# Antibody Fv contacts with a Roseinatronobacter Hpt domain-containing protein

Target, the Hpt domain-containing protein from Roseinatronobacter: MIAQLYEETRLDELLSLGGAELRDHFLADIQRCQAQLTQSMTFAASDQRQGLEQSRRVLHELRGISLTIGAAPLVKLCAEAEAYCDMGSLQDVIDRHADILTMCAALSDRISAHSAGLS

Starting Fv, with heavy chain (HC) and light chain (LC) each numbered sequentially: VH: QVHLVQSGAEVKEPGSSVTVSCKASGGSLRYLAMSWVRQAPGQGLEWMGGILLLLAAATSAQRFQGRVTFTADESTTTVYMDLSSLRSDDTAVYYCARPDSGSGSFSSSPGGNYPDSWGQGTLVTVSS VL: EIVMTQSPATLSLSSGERATLSCRASRSFFMFQAWYQQKPGQAPRLLIYDGSYTDTGFSARFAGSGSGTEFTLTISSLQSEDSAIYYCQQSVLFLRFTFGQGTKVEIK

Predicted structure:
């Protein structure tokens, strides 16, 4: 059984409102956040405090994007990881990193597939 | 915290137009969305429409199409609701509301776009 | 379009009683359902979000439940300050909110 990643009707409404321009903004922002999170988590091996602070900022932005799209599981996962960054709990952020990236990729694939029906 | 400040009360004649402004401050502005809800005396809440500031993309309830326009000024984070061809049954309190004002704690975050920050309301009275 | 239908229209109960307010959606969804409380002369206040989470500042006496098309607001022990109109709401469609017609709760 495939768990629902987001409310499809909400994404449909968003993309009908903003068209290809809004789609491209979301795709670019999600892809940028994925790359930035991977970079900051890698950096955390060298400098934990700075790496966690960078990761927190990316997670905060990704949470905001996820709220707008209606991707509730990603919202919750980002919020959890963000809180662990604030606590200095590097391992707890690491434990969620792969799931966050997987959800981002799935969301990007869905947004891209959806836009095949736009202009 | 998001603060929403609306323009003052107005008295209008039938057939005229009104513009209500709503200035937002605080919170994240990148995906700021603003919704408009009105309430006639003794009546329920009626959604009118909304706007996403990122692209100034707007939508409205079908019953107001042709009469309502939403615009935004991103530099001042202010949105405007223009309602034309006013009639007496447009007398109401007009609210702006931000659908996403969540912050901080994942145990208290209002997931999704729930209007949880509301302006003070603007009374528009349409008199003959 | 998603239509939210509330019942009853008015609920008159004594202080300390349990209130149950019902809301039915015309389409099934798994998030973006909320309840609002509105007192005279005030803007609505968010009370319950995502069907079951209570907003900060409200008593644990308020509980939301339900999923799919059926949603319930329960007030476990009515107090005088709970006298208000309660609105069921959804925001599944971005920027497009649908409110139920409201349930007036009166304390006798």
């Amino acid at each position: 059984m495939i768990a629902q990643l987001y409310e499809e009707t909400r994404l449909d409404e968003l993309l009908s409102l903003g068209g290809a321009e809004l789609r491209d903004h979301f795709l670019a922002d999600i892809q940028r956040c994925q790359a930035q999170l991977t970079q900051s988590m890698t950096f955390a091996a060298s400098d934990q405090r700075q790496g966690l602070e960078q990761s927190r900022r990316v997670l905060h932005e990704l949470r905001g994007i996820s709220l707008t799209i209606g991707a509730a599981p990603l919202v919750k996962l980002c919020a959890e990881a963000e809180a662990y960054c604030d606590m200095g709990s590097l391992q707890d952020v690491i434990d969620r990193h792969a799931d966050i990236l997987t959800m981002c990729a799935a969301l990007s694939d869905r947004i891209s597939a959806h836009s095949a029906g736009l202009s | 915290q998001v603060h929403l400040v609306q323009s003052g009360a107005e008295v209008k004649e039938p057939g005229s137009s009104v513009t209500v402004s709503c200035k937002a401050s605080g919170g994240s502005l990148r995906y700021l969305a603003m919704s408009w809800v009105r309430q006639a005396p003794g009546q329920g809440l009626e959604w009118m429409g909304g706007i996403l500031l990122l692209l100034a993309a707007a939508t409205s309830a079908q019953r107001f199409q042709g009469r309502v326009t939403f615009t935004a000024d991103e530099s001042t984070t202010t949105v405007y609701m223009d309602l034309s061809s006013l009639r007496s049954d447009d007398t109401a309190v007009y609210y702006c509301a931000r659908p996403d004002s969540g912050s901080g704690s994942f145990s208290s975050s209002p997931g999704g776009n729930y209007p949880d920050s509301w302006g003070q309301g603007t009374l528009v009275t349409v008199s003959s | 379009e998603i239509v939210m239908t509330q019942s009853p229209a008015t609920l008159s109960l004594s202080s300390g009683e349990r209130a149950t307010l019902s809301c039915r959606a015309s389409r099934s969804f798994f998030m973006f359902q909320a309840w609002y409380q509105q007192k005279p002369g005030q803007a609505p206040r968010l009370l319950i979000y995502d069907g079951s989470y209570t907003d900060t500042g409200f008593s644990a006496r308020f509980a939301g439940s339900g999923s799919g098309t059926e949603f319930t607001l329960t007030i476990s022990s009515l107090q005088s300050e709970d006298s208000a109109i309660y609105y069921c709401q959804q925001s599944v469609l971005f920027l497009r909110f649908t409110f139920g017609q409201g349930t007036k709760v009166e304390i006798k």

All structures and binding effects here are model predictions, and none is an experimental measurement.

## The light-chain loops and their heavy-chain partners

Round 1. Modeling suggests that with HC G104D + LC F32Y + LC L93F + LC R96E, the binder loses affinity for the target. In the starting design, our first reference, HC G104 grazes target R63, LC F32 rests on target E7 and G70, and LC L93 on target T9 and E13. LC R96 forms a salt bridge with target E13, so the charge reversal could turn attraction into repulsion. The variant has no reliable pose to check this against.

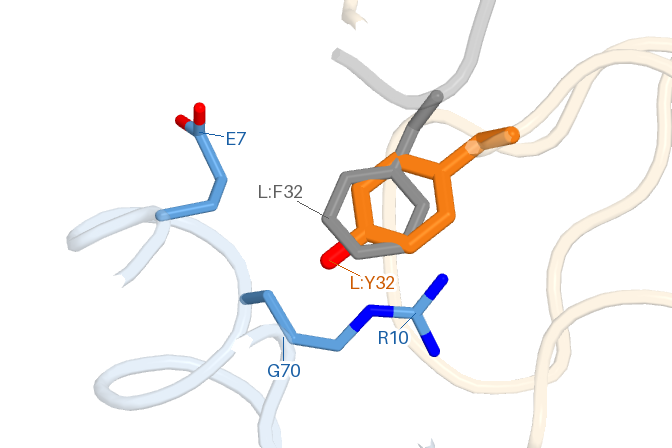
LC F32Y near target E7, R10 and G70, with the old side chain gray, the new one orange and target residues blue. Only one of the repeated predictions is pictured each time, with dashes for its possible hydrogen bonds; some don't hold up in repeat predictions, and the text doesn't count them.

Round 2. Given HC S101D + HC F106Y + HC S107D + LC F94Y, the binder is predicted to bind better. LC Y94 keeps the phenylalanine's packing on target R10, L14 and T68 and adds a backbone hydrogen bond to target E13, while LC L95 takes over the contact with target L17. LC L95 and R96 also gain backbone bonds to target E13, perhaps offsetting the loss of its salt bridge.

In CDR-H3, HC Y106 stays on target A79 and trades E80 for A83, HC D101 brushes target H60, and HC D107 makes no lasting contact. The credit cannot be divided, and all four substitutions enter the reference.

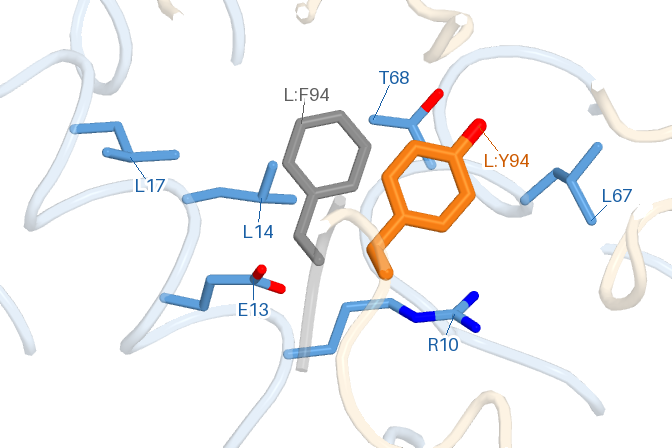
LC F94Y among target R10, E13, L14, L17 and T68.

Round 3. If HC Y31T + LC V92K + LC L95F were made, predicted binding would be severely compromised. HC Y31 in CDR-H1 lies against target F26, D29, I65 and T68 and hydrogen-bonds to D29 and the H25 backbone. Threonine probably lacks the reach for that job. LC V92 on target E7 and LC L95 on target L17 change too, and no dependable pose emerges, so the blame is uncertain.

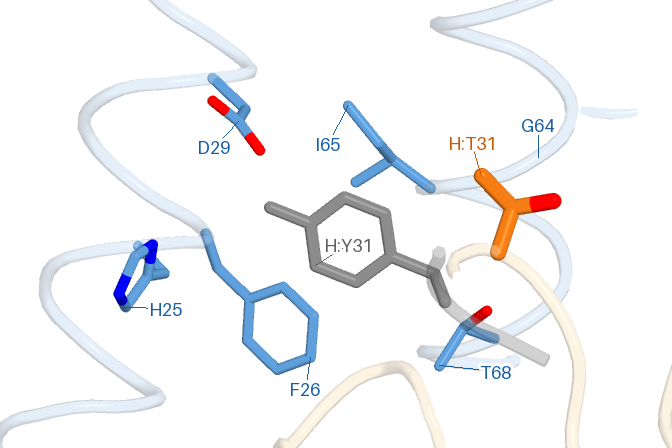
HC Y31T laid onto the earlier pose, with target H25, F26, D29, I65 and T68.

Round 4. Here we examine HC L52I + HC L55S + LC F30R + LC F32M, which diminishes predicted binding. In the reference, both CDR-H2 leucines cover target L22, with HC L55 also on target E21. In CDR-L1, LC F30 and F32 lean on target Q4 and E7 respectively. The variant cannot be placed with confidence, plausibly because nonpolar packing is disturbed on both chains at once.

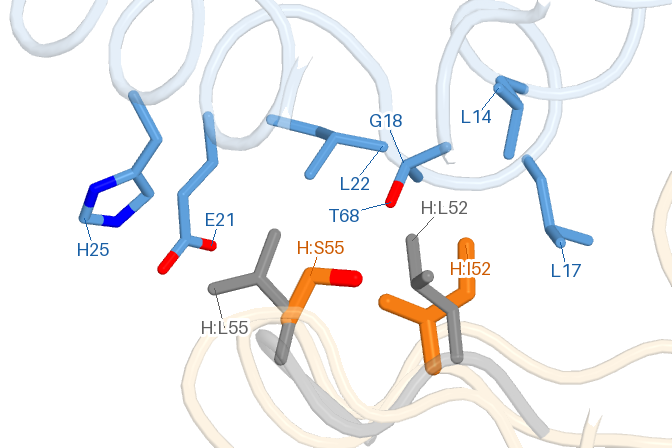
HC L55S + HC L52I near target L17, E21, L22 and H25.

Round 5. For mutant LC L95T, computed binding is sharply diminished. This CDR-L3 leucine sits against target L17 while its backbone bonds to target E13, and replacing it alone leaves no credible pose. Threonine is shorter, more polar and branched next to the backbone, so it may both uncover target L17 and disturb the loop.

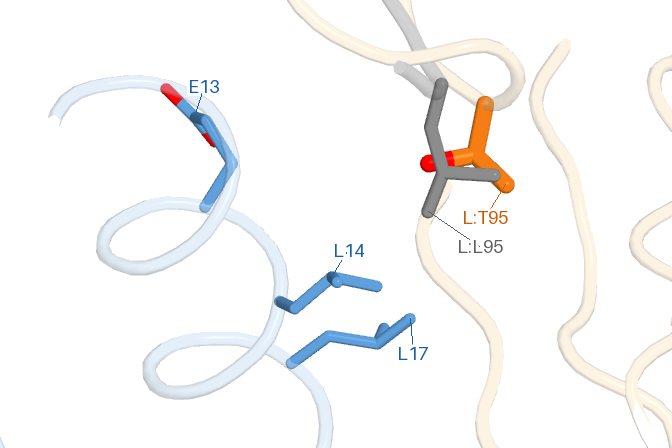
LC L95T beside target E13, L14 and L17.

## CDR-H2, CDR-H3 and the neighboring light chain

Round 6. The predicted outcome of HC A33L + HC L54V + HC G111I is improved engagement of the target. HC G111 only skims target L67, whereas HC I111 packs against target Y6 and makes a backbone hydrogen bond to target R10. HC V54 keeps target H25 but lets go of L22, and HC 33 has no persistent contact before or after.

The pose shifts: HC Y31 gains a bond to the target F26 backbone, LC F32 moves from target E7 to Y6, and HC N113 loses its hydrogen bond to target R10. Nonpolar cover for target Y6 is an appealing explanation, though no variant isolates it. This becomes the reference.

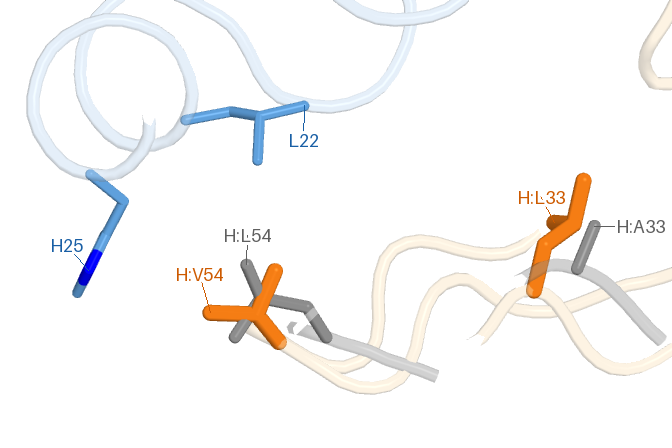
HC L54V + HC A33L, with target L22 and H25.

Round 7. Modeling suggests that with HC L55G + HC A58T + LC Y94V, affinity drops. HC L55 spans target E21, L22 and H25, but glycine hardly reaches even H25. HC 58 remains marginal at target L17. LC V94 retains the packing on target R10 and backbone bond to E13, and adds L14. The binder shifts and HC Y31 loses its bonds to the target H25 and F26 backbone, so the cost may extend beyond the missing leucine.

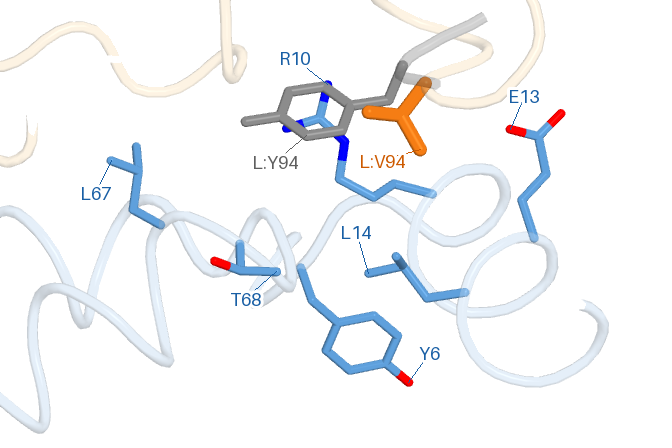
LC Y94V near target Y6, R10, E13 and L14.

Round 8. Given HC N113L + LC Y53S + LC L93S, the binder is expected to bind far worse. HC 113 goes from brushing target Y6 to packing on target L67, and LC 93 exchanges packing on target E13 for a hydrogen bond. LC 53 stays out of steady contact. Those local changes look harmless, but HC Y31 loses its bond to the target F26 backbone and HC I111 its backbone bond to target R10, which may matter more.

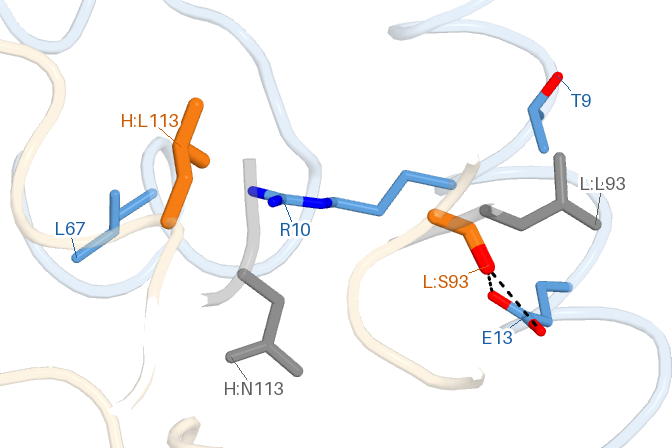
HC N113L + LC L93S, with the old binder laid onto the new pose, near target T9, R10, E13 and L67.

Round 9. If HC Y31V + HC L52I + HC S109T were made, modeled binding would be badly compromised. Valine has neither the ring nor the hydroxyl that HC Y31 brings to target H25, F26 and D29, making it the natural suspect. However, HC L52 on target L22 and HC S109, at the fringe near target V75, also change, and the model finds no convincing pose.

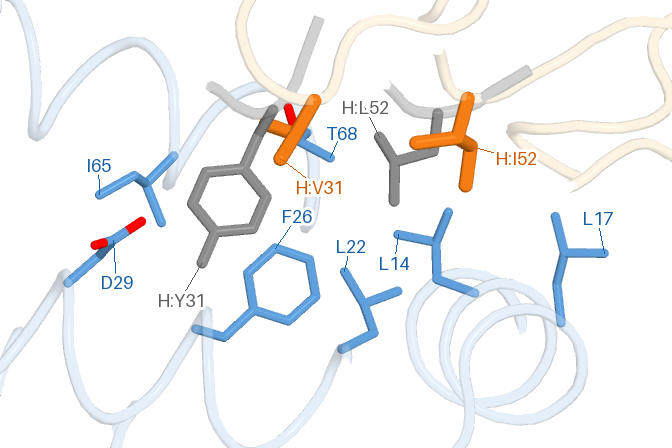
HC Y31V + HC L52I, with target L22, F26, D29, I65 and T68.

Round 10. Here we examine HC L52I + HC D101R + LC L93F + LC Y94V, which greatly diminishes predicted binding. HC D101 has a backbone bond to target R63, whereas arginine sets one positive charge beside another, a likely penalty. HC I52 leaves target L22 for glancing contact with L14 and T68, and LC F93 packs on target T9 instead of E13. LC V94 behaves as in round 7, while HC I111 loses its backbone bond to target R10.

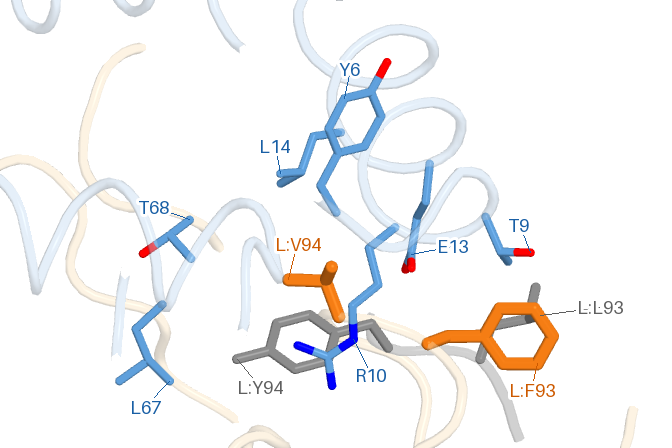
LC Y94V + LC L93F near target T9, R10, E13 and L14.

Round 11. For mutant HC N113L, computed binding is strongly diminished. The asparagine only grazes target Y6, yet leucine leaves no trustworthy pose. Direct contacts do not explain this, though the polar side chain may help shape CDR-H3. This substitution could account for much of the loss in round 8.

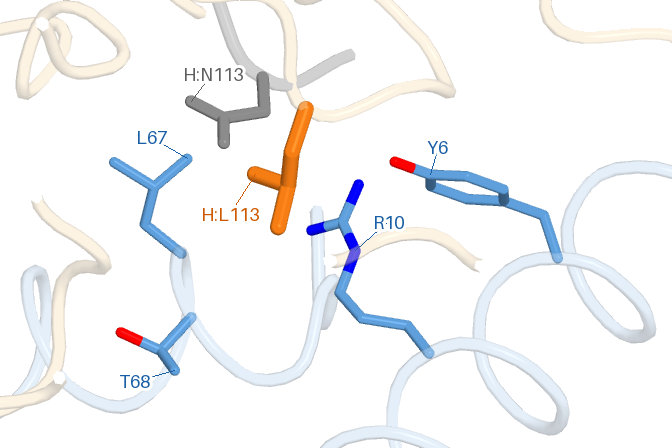
HC N113L near target Y6, R10, L67 and T68.

## The aromatic contacts in CDR-H1, CDR-H3 and CDR-L3

Round 12. The predicted outcome of HC Y31S + HC I111L + LC Y94H is a large loss. Serine keeps a hydroxyl but probably cannot deliver it to target D29 or replace the ring against F26 and I65. The other substitutions reshape HC I111, on target Y6, and LC Y94, on target R10. With the pose unresolved, their shares are unknown.

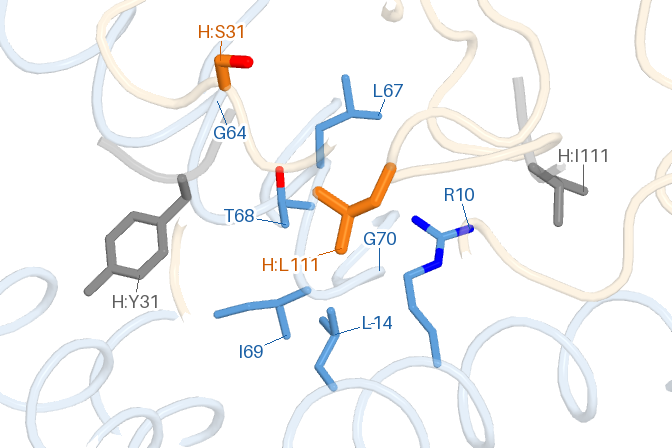
HC Y31S + HC I111L laid onto the earlier pose, with target R10, L14, L67 and T68.

Round 13. Modeling suggests that with HC L52T + HC D101Y + LC Y94L + LC L95S, affinity falls steeply. Small polar residues replace the leucines covering target L22 and L17, the acid beside target R63 disappears, and so does the ring on target R10. No reliable pose remains. The result is consistent with round 5, where a polar residue at LC 95 is enough for a large predicted loss.

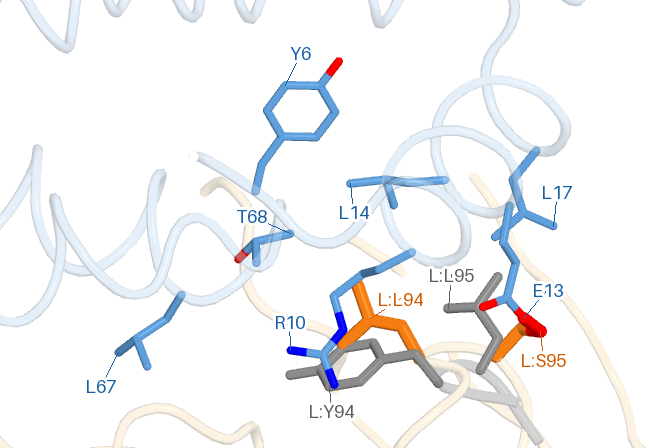
LC Y94L + LC L95S near target R10, E13, L14 and L17.

Round 14. Given HC V54T + HC T59I + HC Y106E + LC L93V, the binder is predicted to bind much worse. HC Y106 lies on target A79 and A83, a nonpolar patch next to acidic E80 that probably suits glutamate poorly. HC V54 on target H25, HC T59 at the edge of target L17 and LC L93 on target E13 change as well, and the variant's placement is too uncertain to separate them.

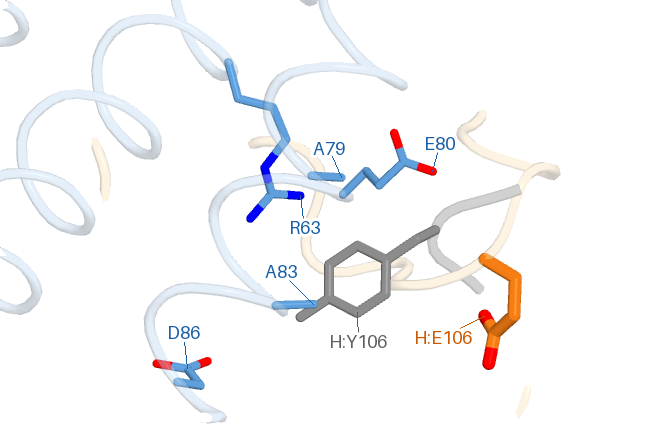
HC Y106E near target R63, A79, E80, A83 and D86.

Round 15. If HC Y31R + HC D100Y + HC Y106L + HC G112V were made, predicted binding would suffer heavily. Arginine could in principle pair with target D29, but seems a poor replacement for a ring against target F26 and I65. HC 106 also loses its ring, and added bulk at HC 100 and 112, which skim target L67 and Y6 respectively, may distort CDR-H3. The model settles on no pose.

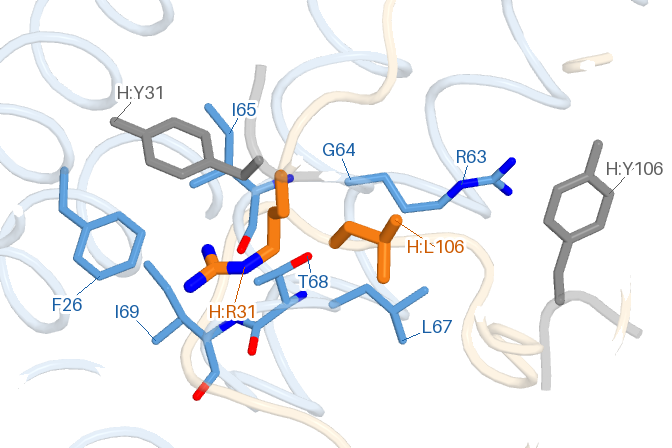
HC Y31R + HC Y106L laid onto the earlier pose, with target F26, R63, I65 and T68.

## Around target Y6 and E13

Round 16. Here we examine LC L93S alone, which enhances predicted binding. Leucine merely rests on target E13, while serine hydrogen-bonds to it, and a hydroxyl is the more natural partner for a carboxylate. HC D101 also gains a salt bridge with target R63, and LC S91 a backbone bond to target Y6. The loss in round 8 therefore probably comes from the accompanying substitutions. LC S93 joins the reference.

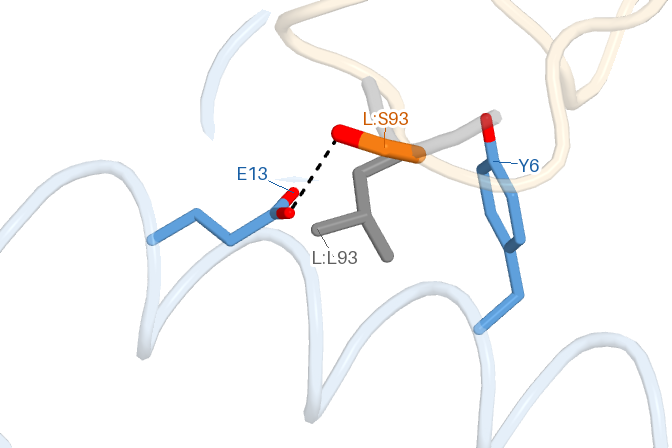
LC L93S with target Y6 and E13.

Round 17. For mutant HC N113L on this new reference, computed binding is greatly diminished. The residue trades slight contact with target Y6 for slight contact with R10, but the whole binder shifts. LC F30 and F32 come off target I2 and HC L55 leaves target H25, despite new contacts with target G18, L22 and E13. As in round 11, an indirect effect on loop shape is plausible.

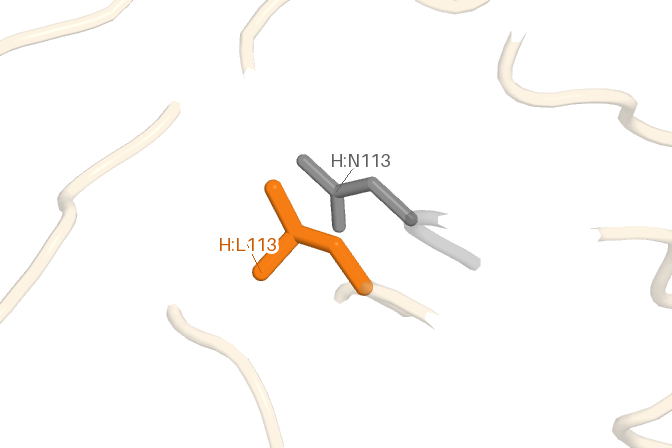
HC N113L, with no target residue close enough to be drawn.

## What the target wants from a binder

The best design is the one from round 16, carrying HC A33L + L54V + S101D + F106Y + S107D + G111I and LC L93S + F94Y. It is predicted to bind far better than the start, with moderate confidence in its interface.

Final sequence: VH: QVHLVQSGAEVKEPGSSVTVSCKASGGSLRYLLMSWVRQAPGQGLEWMGGILLVLAAATSAQRFQGRVTFTADESTTTVYMDLSSLRSDDTAVYYCARPDDGSGSYDSSPIGNYPDSWGQGTLVTVSS VL: EIVMTQSPATLSLSSGERATLSCRASRSFFMFQAWYQQKPGQAPRLLIYDGSYTDTGFSARFAGSGSGTEFTLTISSLQSEDSAIYYCQQSVSYLRFTFGQGTKVEIK

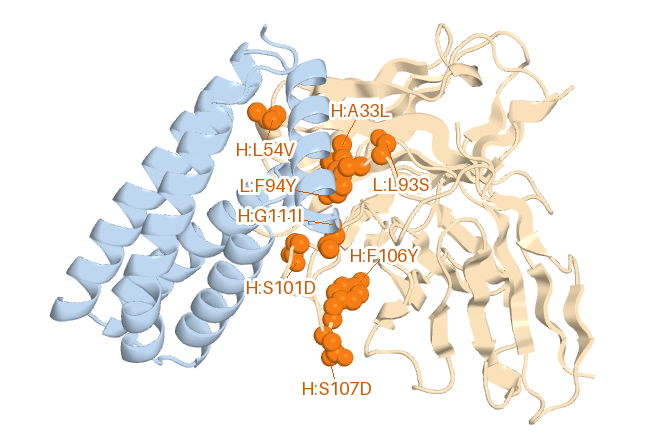
The final complex, with the target pale blue, the binder pale orange and side chains that differ from the start as orange spheres.

The predictions favor tyrosine at HC 31, packing on target F26, I65 and T68 and hydrogen-bonding to D29, which also pairs with HC R30. They favor leucines at HC 52 and 55 over target L22, and an acid at HC 101 facing target R63. Around target I2, Y6 and R10, the favored design uses nonpolar and aromatic side chains: HC I111 and LC F30, F32 and Y94. These preferences rest on contacts and combined substitutions, so each is tentative.

Single substitutions give firmer guidance. The predictions favor serine over leucine at LC 93 as a hydrogen-bond partner for target E13, leucine over threonine at LC 95, and asparagine over leucine at HC 113, even though that residue has little target contact.

They argue against removing the HC 31 ring, putting small polar residues in place of the leucines at HC 52, HC 55 and LC 95, and placing like charges opposite target R63 or E13.